Q: Which surface does this 71-residue minibinder cover on its target, biogenesis of lysosome-related organelles complex 1 subunit 7 from jawed vertebrates?

The target sequence is: MAAAAATTTTTSTTTTAVPSGPASPAGPAARDLFAEGLLEFLRPAVRQLDTHVHAVRESQVELREHIDSLATELCRINEDQKVALDLDPYVKKLLNARRRVVLVNNILQNAQERLRRLSHGIAKETARRKAMLESGGSYPQGSPSK

The starting binder is: NIFDYNEDIEEELEEILRRLEKAVAEEMKNGDDGEELEKQKRKVKKVKKLHKATAKKTKKAEKLLKSIESV

In silico complex, binder last:
């Protein structure tokens, strides 16, 4: 049953957008232009996103430090005076928010590492494609196992 | 999403800061105009300012991420 699909589809039609054979009117230049446009958009966008994530993380570290200072002082005031409004629930919310900021900061650090690896991979693929186009190479270094 | 999670935290912090500002102001009315309480009020304002700056940076990152996802 599956053999019939493998006979025809695997040779030409399996990859509608891969080799130069599938649709004669869509030549290699059109495919290269689309791929180059996508890579050109992704590379600066990933770098820009990484810059913004880094700025958020730095801001979160500073926010955490000020939350700690405020929570410490409010705890002291609450113990000393027993003010009309109980400050303990607000101190607990501050400490919980601090913990959540730390968790998000760690998650963002991992995301930054992944974005930097992606940006590096895009730069390598862009350079490989340009080198292949200039030389007309024997055959491309196929798709990585990504 | 990391950015959805971060947005929730910033909303919660804003609410907490509003409530703390009210509590500090009430303490100042009851406990006289001490230097200690004015110092705490300034700390609350600094935390509010830093929170707003963080929220702006987070929103910029969110907009960029949405732009990337739409491609």
């Amino acid at each position: 049953m599956a053999a019939a699909a493998a006979t025809t589809t695997t040779t030409s039609t399996t990859t509608t957008a891969v080799p130069s054979g599938p649709a004669s009117p869509a030549g290699p230049a059109a495919r290269d232009l689309f791929a180059e446009g996508l890579l050109e958009f992704l590379r600066p966008a990933v770098r820009q996103l990484d810059t913004h994530v880094h700025a958020v993380r730095e801001s979160q570290v500073e926010l955490r430090e000020h939350i700690d200072s405020l929570a410490t002082e409010l705890c002291r005031i609450n113990e000393d005076q027993k003010v009309a409004l109980d400050l303990d629930p607000y101190v607990k919310k501050l400490l919980n928010a601090r913990r959540r900021v730390v968790l998000v900061n760690n998650i963002l650090q991992n995301a930054q590492e992944r974005l930097r690896r992606l940006s590096h991979g895009i730069a390598k693929e862009t350079a490989r494609r340009k080198a292949m186009l200039e030389s007309g190479g024997s055959y491309p270094q196929g798709s990585p196992s990504k | 999403n990391i950015f959805d999670y971060n947005e929730d935290i910033e909303e919660e912090l804003e609410e907490i800061l509003r409530r703390l500002e009210k509590a500090v102001a009430e303490e100042m009315k009851n406990g006289d105009d001490g230097e200690e309480l004015e110092k705490q009020k300034r700390k609350v304002k600094k935390v509010k300012k830093l929170h707003k700056a963080t929220a702006k940076k987070t929103k910029k990152a969110e907009k960029l991420l949405k732009s990337i996802e739409s491609v």

A: It covers a long helical surface where hydrophobic side chains run between polar and charged ones. The binder's first helix lies mainly along the target's Tyr90 to Ile107, while its second follows the stretch from Phe41 to Ile77. All structures and changes in binding described here are computed, and none has been confirmed by measurement.

Q: The binder's Thr54, in the second helix, rests against the target's Ser59 and hydrogen bonds to it. In which direction does T54V move predicted binding?

A: Downward. The mutant has no reliable pose, so its contacts are unknown. Valine has nearly the shape of threonine but lacks the hydroxyl, which suggests that the hydrogen bond matters.

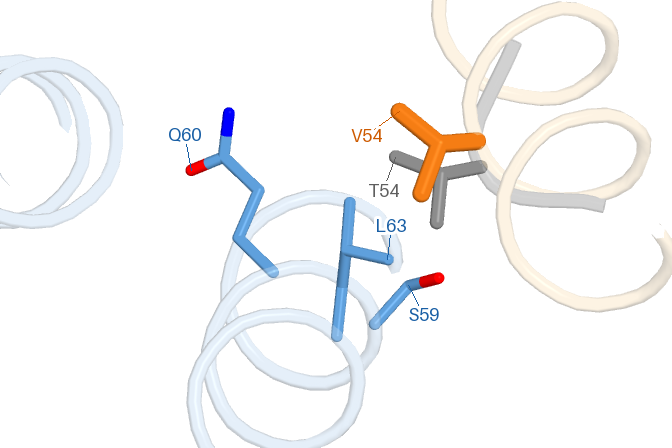
T54V laid onto the earlier design's pose near Ser59, Gln60 and Leu63, with the old side chain gray, the new one orange and target residues blue. Only one of the repeated predictions is pictured each time, with dashes for its possible hydrogen bonds; a bond that most other predictions lack is treated as absent in the text.

Q: Further along that helix, the binder's Lys57 leans on the target's Ala55. Is a gain, a loss or no change predicted from K57N?

A: A large loss, with no dependable placement of the binder. Lysine's long hydrocarbon stem can cover a small hydrophobic residue while its charge stays in water. Asparagine is probably too short and polar for that.

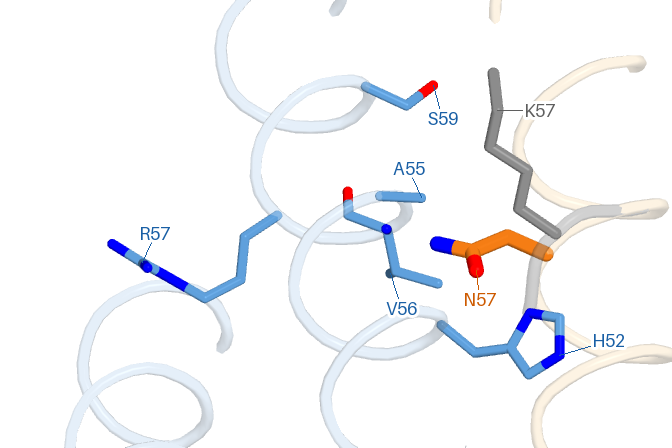
K57N laid onto the earlier design's pose, with the target's His52, Ala55, Val56, Arg57 and Ser59.

Q: The binder's Leu64 sits against the target's Gln48 and Leu49. How does modelled binding shift, if at all, with L64W?

A: It shifts sharply downward, and the arrangement of the complex becomes uncertain. Tryptophan's rigid double ring may be too bulky for this spot.

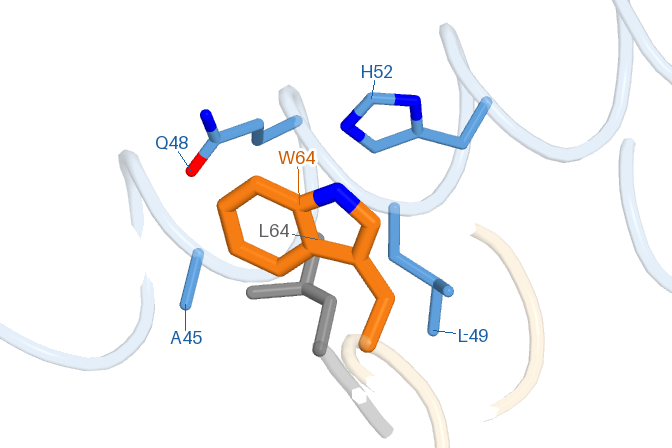
L64W laid onto the earlier design's pose, with the target's Ala45, Gln48, Leu49 and His52.

Q: Ala53, in the binder's second helix, only grazes the target's Ser59. Is the target expected to be bound less tightly after A53R?

A: No, about equally tightly, so the starting design remains the current lead. The arginine finds no lasting partner, which may be why it adds nothing. Elsewhere, the binder's Asn6 loses its hydrogen bond to the target's Gln60, and its Leu20 and Leu65 come away from the target's Leu94 and Leu49, respectively.

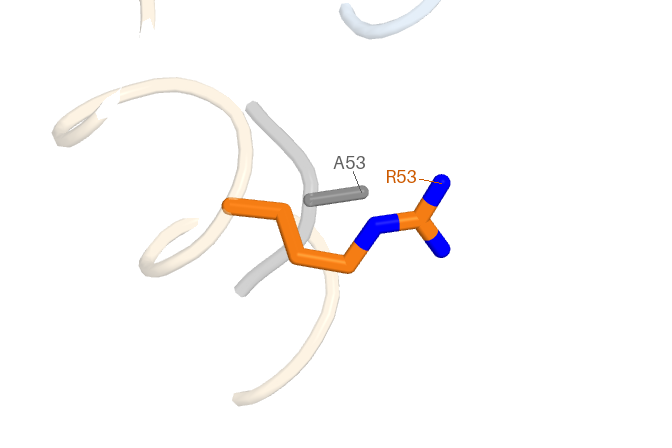
A53R, with no target residue close enough to be drawn.

Q: Back at the binder's Lys57, which lies against the target's Ala55, is K57I a predicted upgrade over the current lead?

A: No, it's a severe downgrade, without a trustworthy pose. Hydrophobic character alone is evidently not enough. Isoleucine is shorter, branched and uncharged, so the position may need lysine's reach, flexibility or charge.

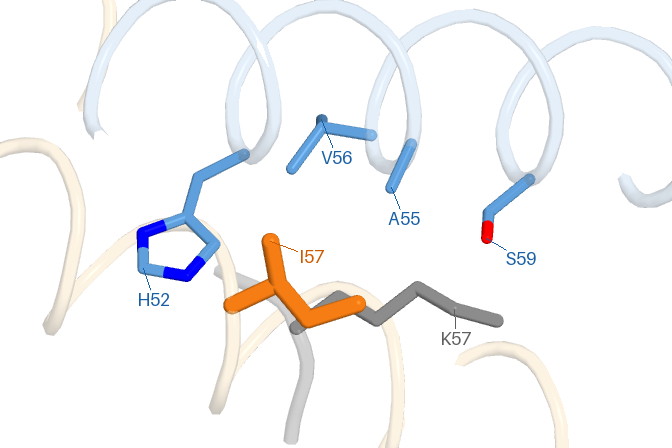
K57I, with the target's His52, Ala55, Val56 and Ser59.

Q: K57S puts a small polar residue at that same contact with the target's Ala55. Which way does computed binding go?

A: Downward, though less steeply than with asparagine or isoleucine, and the pose is again unresolved. All three replacements shorten the side chain and remove its charge, so they cannot tell us which property counts more.

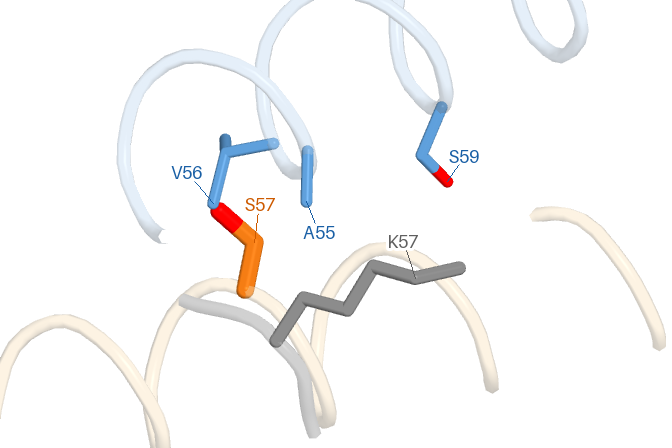
K57S laid onto the earlier design's pose, with the target's Ala55, Val56 and Ser59.

Q: Take the binder's Ala53 again, with its faint contact to the target's Ser59. Is the prediction for A53K a gain, a loss or no change?

A: A large gain, and this mutant becomes the current lead. Lys53 only brushes the target's Ser59 and Glu62. In the first helix, the binder's Ile2 now meets the target's Val104, and its Tyr5 lies against the target's Arg100 and hydrogen bonds to it. The binder's Ile9 and Leu20 leave the target's Val104 and Leu94, respectively.

A positive charge near Glu62 could help, but arginine carries one too and brings no predicted benefit. The local contacts don't explain a gain this large.

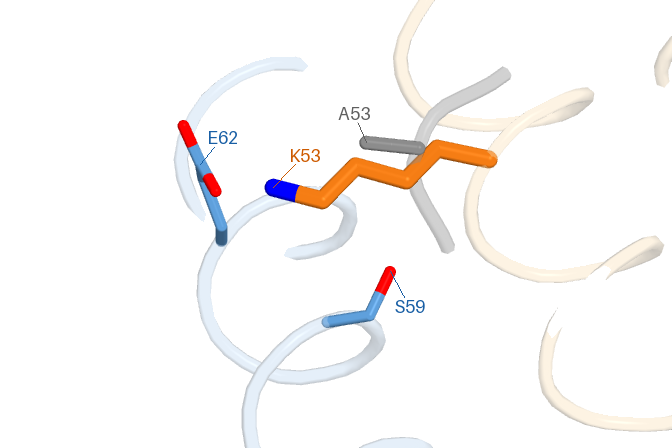
A53K, with the target's Ser59 and Glu62.

Q: The binder's Asp32, in the loop between its helices, has no persistent contact with the target. How does predicted binding shift with D32P added to the current lead?

A: It shifts downward. Proline makes no stable contact either, so the interface offers no explanation. Its ring restricts the backbone and might hinder the turn between the helices.

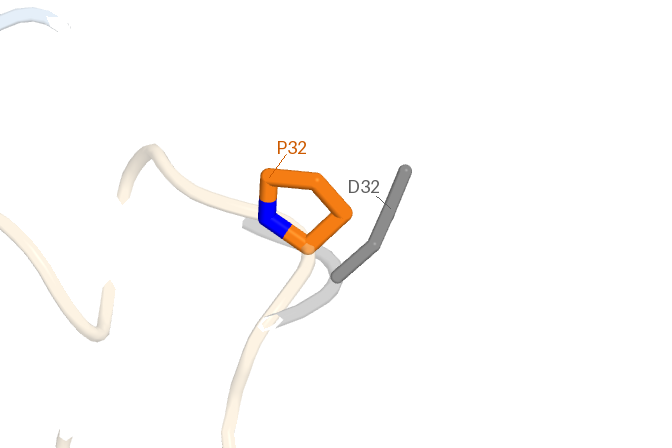
D32P, with no target residue near enough to be drawn.

Q: Next door, the binder's Asp33 touches Val83 in a target loop. Is the target expected to be held less tightly after D33T?

A: Yes, less tightly. Thr33 touches both Lys82 and Val83 of the target, and the binder gains contacts with the target's Leu70, Val101 and Ile107. However, the binder's Leu13 leaves the target's Leu63 and Ile67, and its Tyr5 loses the hydrogen bond to Arg100. The loop change may unsettle packing far away, at a cost the new contacts don't repay.

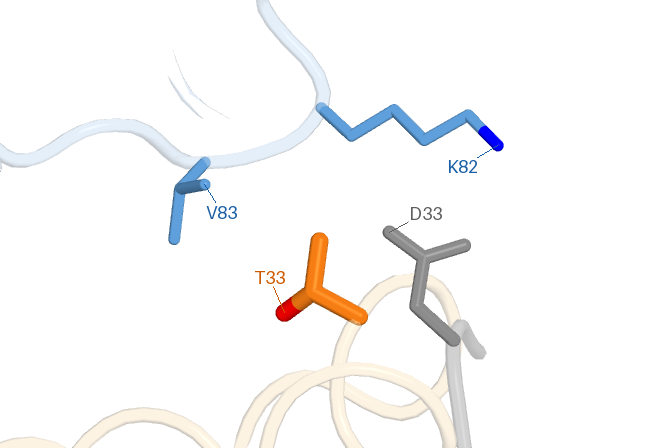
D33T, with the target's Lys82 and Val83.

Q: In the current lead, the binder's Thr54 still hydrogen bonds to the target's Ser59. Is T54V a predicted upgrade with Lys53 beside it?

A: No, it's a large downgrade. Val54 nestles against the target's Ser59 and Gln60 but cannot hydrogen bond through its side chain. The binder's Asp8 gains a salt bridge to the target's Arg100, while its Tyr5 loses the hydrogen bond there and its Leu13 leaves the target's Leu63. Valine fares badly in both backgrounds, which points to a need for the hydroxyl in these polar surroundings.

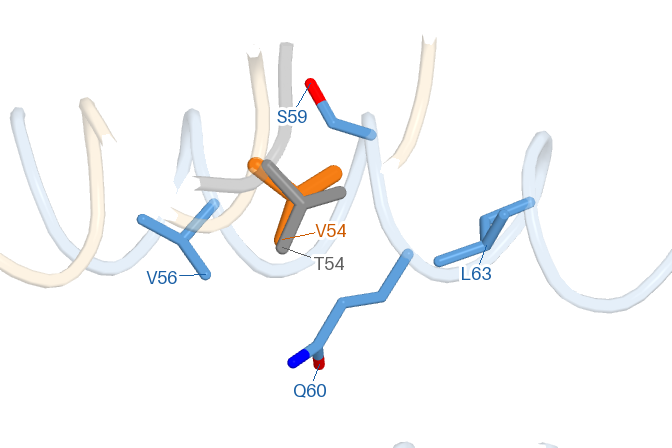
T54V, with the target's Val56, Ser59, Gln60 and Leu63.

Q: The binder's Lys60, in the second helix, now makes only glancing contact with the target's His52. In which direction does K60Q take modelled binding?

A: Downward. Glutamine skims His52 just as lightly, so that contact doesn't account for the drop. Among other rearrangements, the binder's Ile2, Tyr5 and Leu13 lose interactions with the target's Val104, Arg100 and Leu63, respectively. The missing charge may contribute.

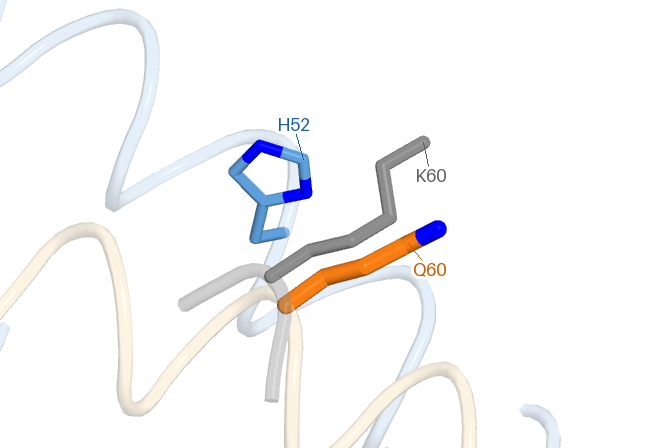
K60Q, with the target's His52.

Q: Earlier in that helix, the binder's Lys46 rests on the target's His66. Is a gain, a loss or no change expected from K46M?

A: A loss. Methionine keeps the His66 contact, but the binder's Ile2 and Glu27 leave the target's Val104 and Val83, and its Tyr5 gives up the Arg100 hydrogen bond while gaining contact with Ile107. Since methionine resembles an uncharged lysine, the charge may be useful here, near the target's Glu62.

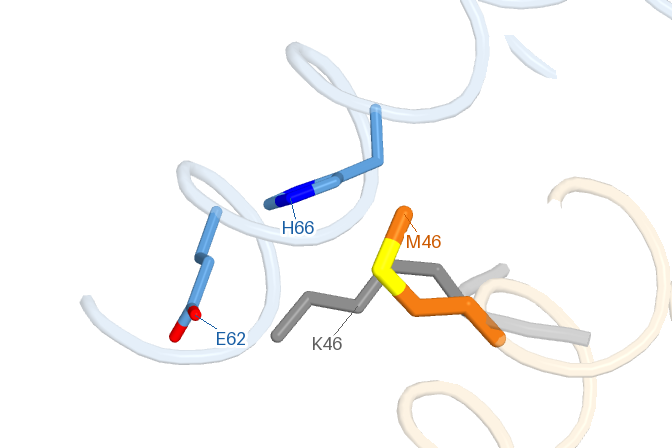
K46M, with the target's Glu62 and His66.

Q: In the current lead, Asn6 of the binder's first helix just brushes the target's Gln60 and Val104. How does computed binding shift with N6L?

A: It shifts upward, making A53K/N6L the current lead. Leu6 settles against Val104, and a hydrophobic side chain probably suits that valine better than an amide does. The predicted gain comes even though the binder's Ile2 leaves Val104 and its Tyr5 lets go of the target's Arg100, so those interactions appear dispensable.

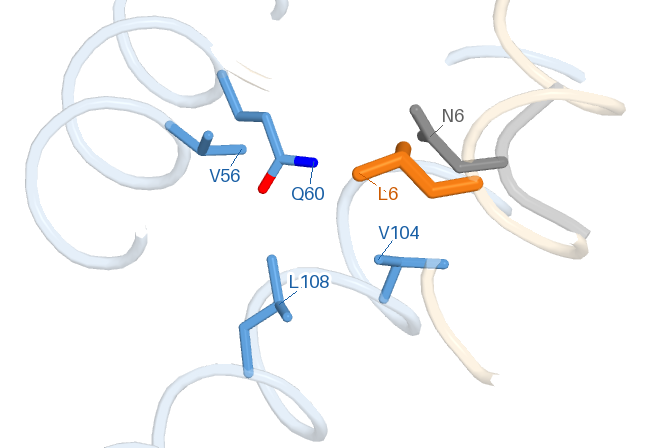
N6L, with the target's Val56, Gln60, Val104 and Leu108.

Q: The binder's Leu50, midway along the second helix, contacts the target's Glu62, Leu63 and His66. Is the target predicted to be bound less tightly after L50V?

A: No, about equally tightly, and the current lead stands. Valine reaches the same residues, so a smaller hydrophobic side chain seems sufficient.

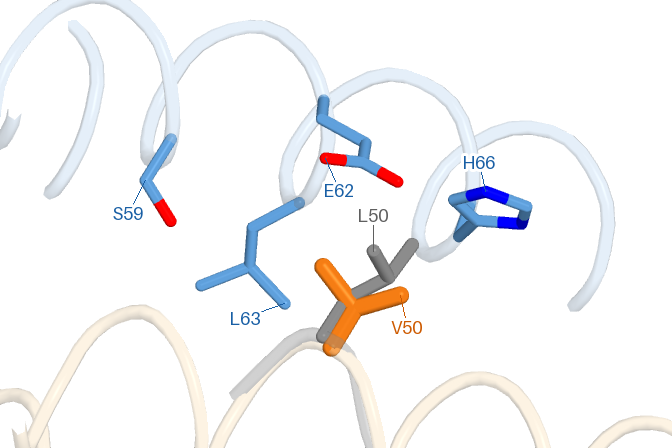
L50V, with the target's Ser59, Glu62, Leu63 and His66.

Q: In the same helix, the binder's Val44 lies against the target's Leu70. Is V44I a predicted upgrade?

A: Yes, it's an upgrade, and A53K/N6L/V44I becomes the current lead. Ile44 has the same partner, Leu70. Its extra carbon plausibly fills the space against that leucine more snugly while keeping valine's branched shape.

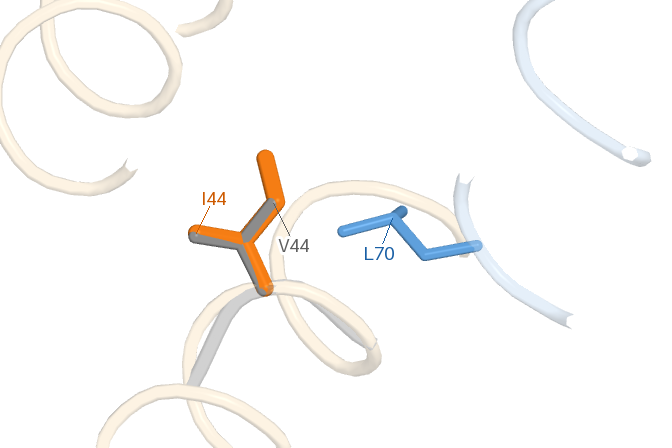
V44I, with the target's Leu70.

Q: With Ile44 in place, the binder's Leu50 still meets the target's Glu62, Leu63 and His66. Which way does L50V move predicted binding now?

A: Neither way to any real extent, so leucine stays. Valine again keeps those neighbors. The binder's Thr54 gains hydrogen bonds involving the backbone with the target's Ser59, while its Gln40 leaves the target's Leu74. The position appears to tolerate either size.

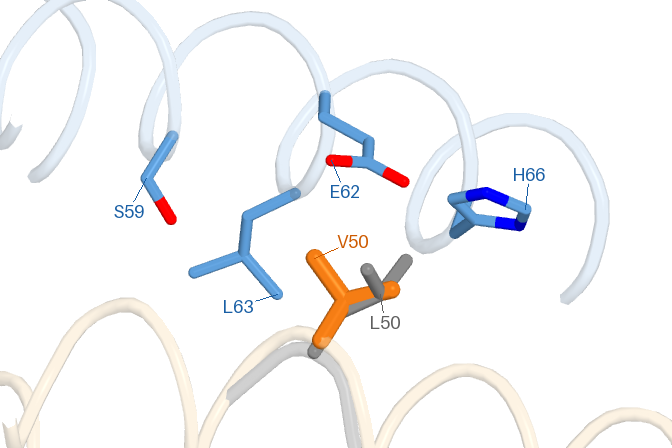
L50V, with the target's Ser59, Glu62, Leu63 and His66.

Q: Return to the binder's Leu64, against the target's Gln48 and Leu49. Is a gain, a loss or no change computed for L64S?

A: Essentially no change, and the current lead is kept. Serine still touches Leu49 and adds a hydrogen bond to the target's His52, while the binder's Ile68 picks up the target's Val46. These may offset the lost hydrophobic surface. Taken with tryptophan, this suggests that the position accepts shrinking more readily than added bulk.

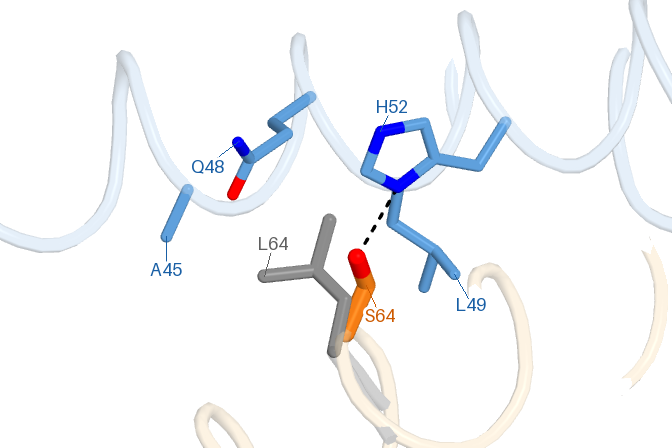
L64S, with the target's Ala45, Gln48, Leu49 and His52.

Q: The binder's Val47, in the second helix, sits against the target's His66 and Leu70. How does modelled binding shift with V47K?

A: It shifts steeply downward, and no convincing pose emerges. Lysine probably forces a long, charged side chain into a largely hydrophobic part of the interface. The mutation is not kept.

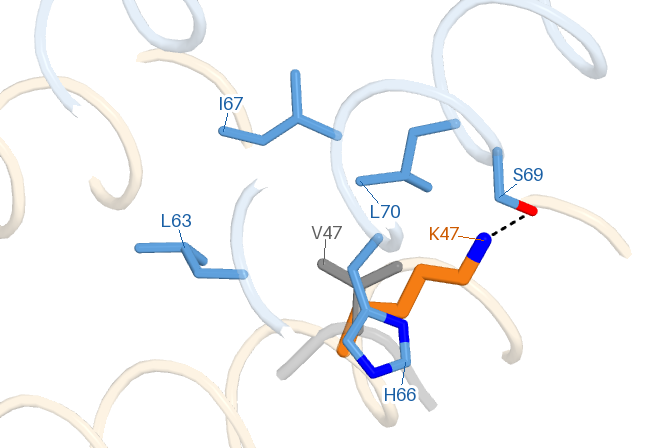
V47K, with the target's Leu63, His66, Ile67, Ser69 and Leu70.

Q: Which design comes out best overall?

A: It is N6L/V44I/A53K, which is predicted to bind far better than the starting design and has a confidently modelled interface.

Its sequence is: NIFDYLEDIEEELEEILRRLEKAVAEEMKNGDDGEELEKQKRKIKKVKKLHKKTAKKTKKAEKLLKSIESV

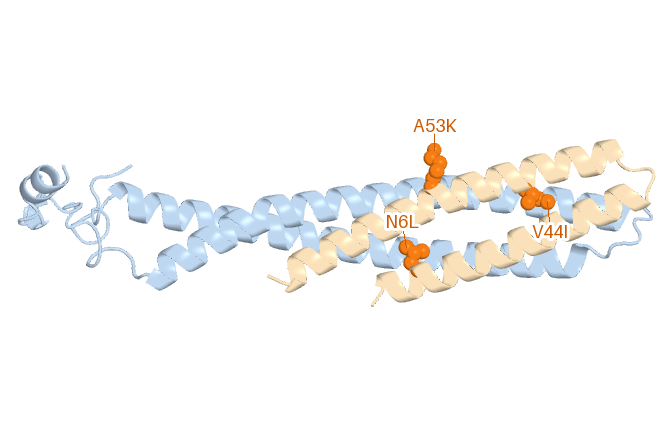
The whole final complex, with the target pale blue, the binder pale orange and the side chains changed by N6L/V44I/A53K as orange spheres.

Q: What does this target want from a binder?

A: The predictions favor a hydrophobic stripe along both binder helices. In the first, Ile2 and Leu6 cover the target's Val104, Leu13 meets Leu63 and Ile67, and Ile16 and Leu20 reach Leu94 and Tyr90. In the second, Ile44 and Val47 cover the target's Leu70, leucine or valine at 50 meets Leu63, and Leu65 and Ile68 lie on Leu49. Salt bridges join the binder's Glu12 and Glu36 to the target's Arg100 and Arg76. Of all these binder positions, only 6, 44, 47 and 50 are probed by mutation.

The predictions also favor threonine at binder position 54, whose hydroxyl pairs with the target's Ser59, and lysines at 46, 53, 57 and 60, although the benefit at 53 is poorly explained and arginine does not reproduce it. They argue against lysine at 47, valine at 54, tryptophan at 64, shorter uncharged residues at 57, and proline at 32 or threonine at 33 in the binder's loop.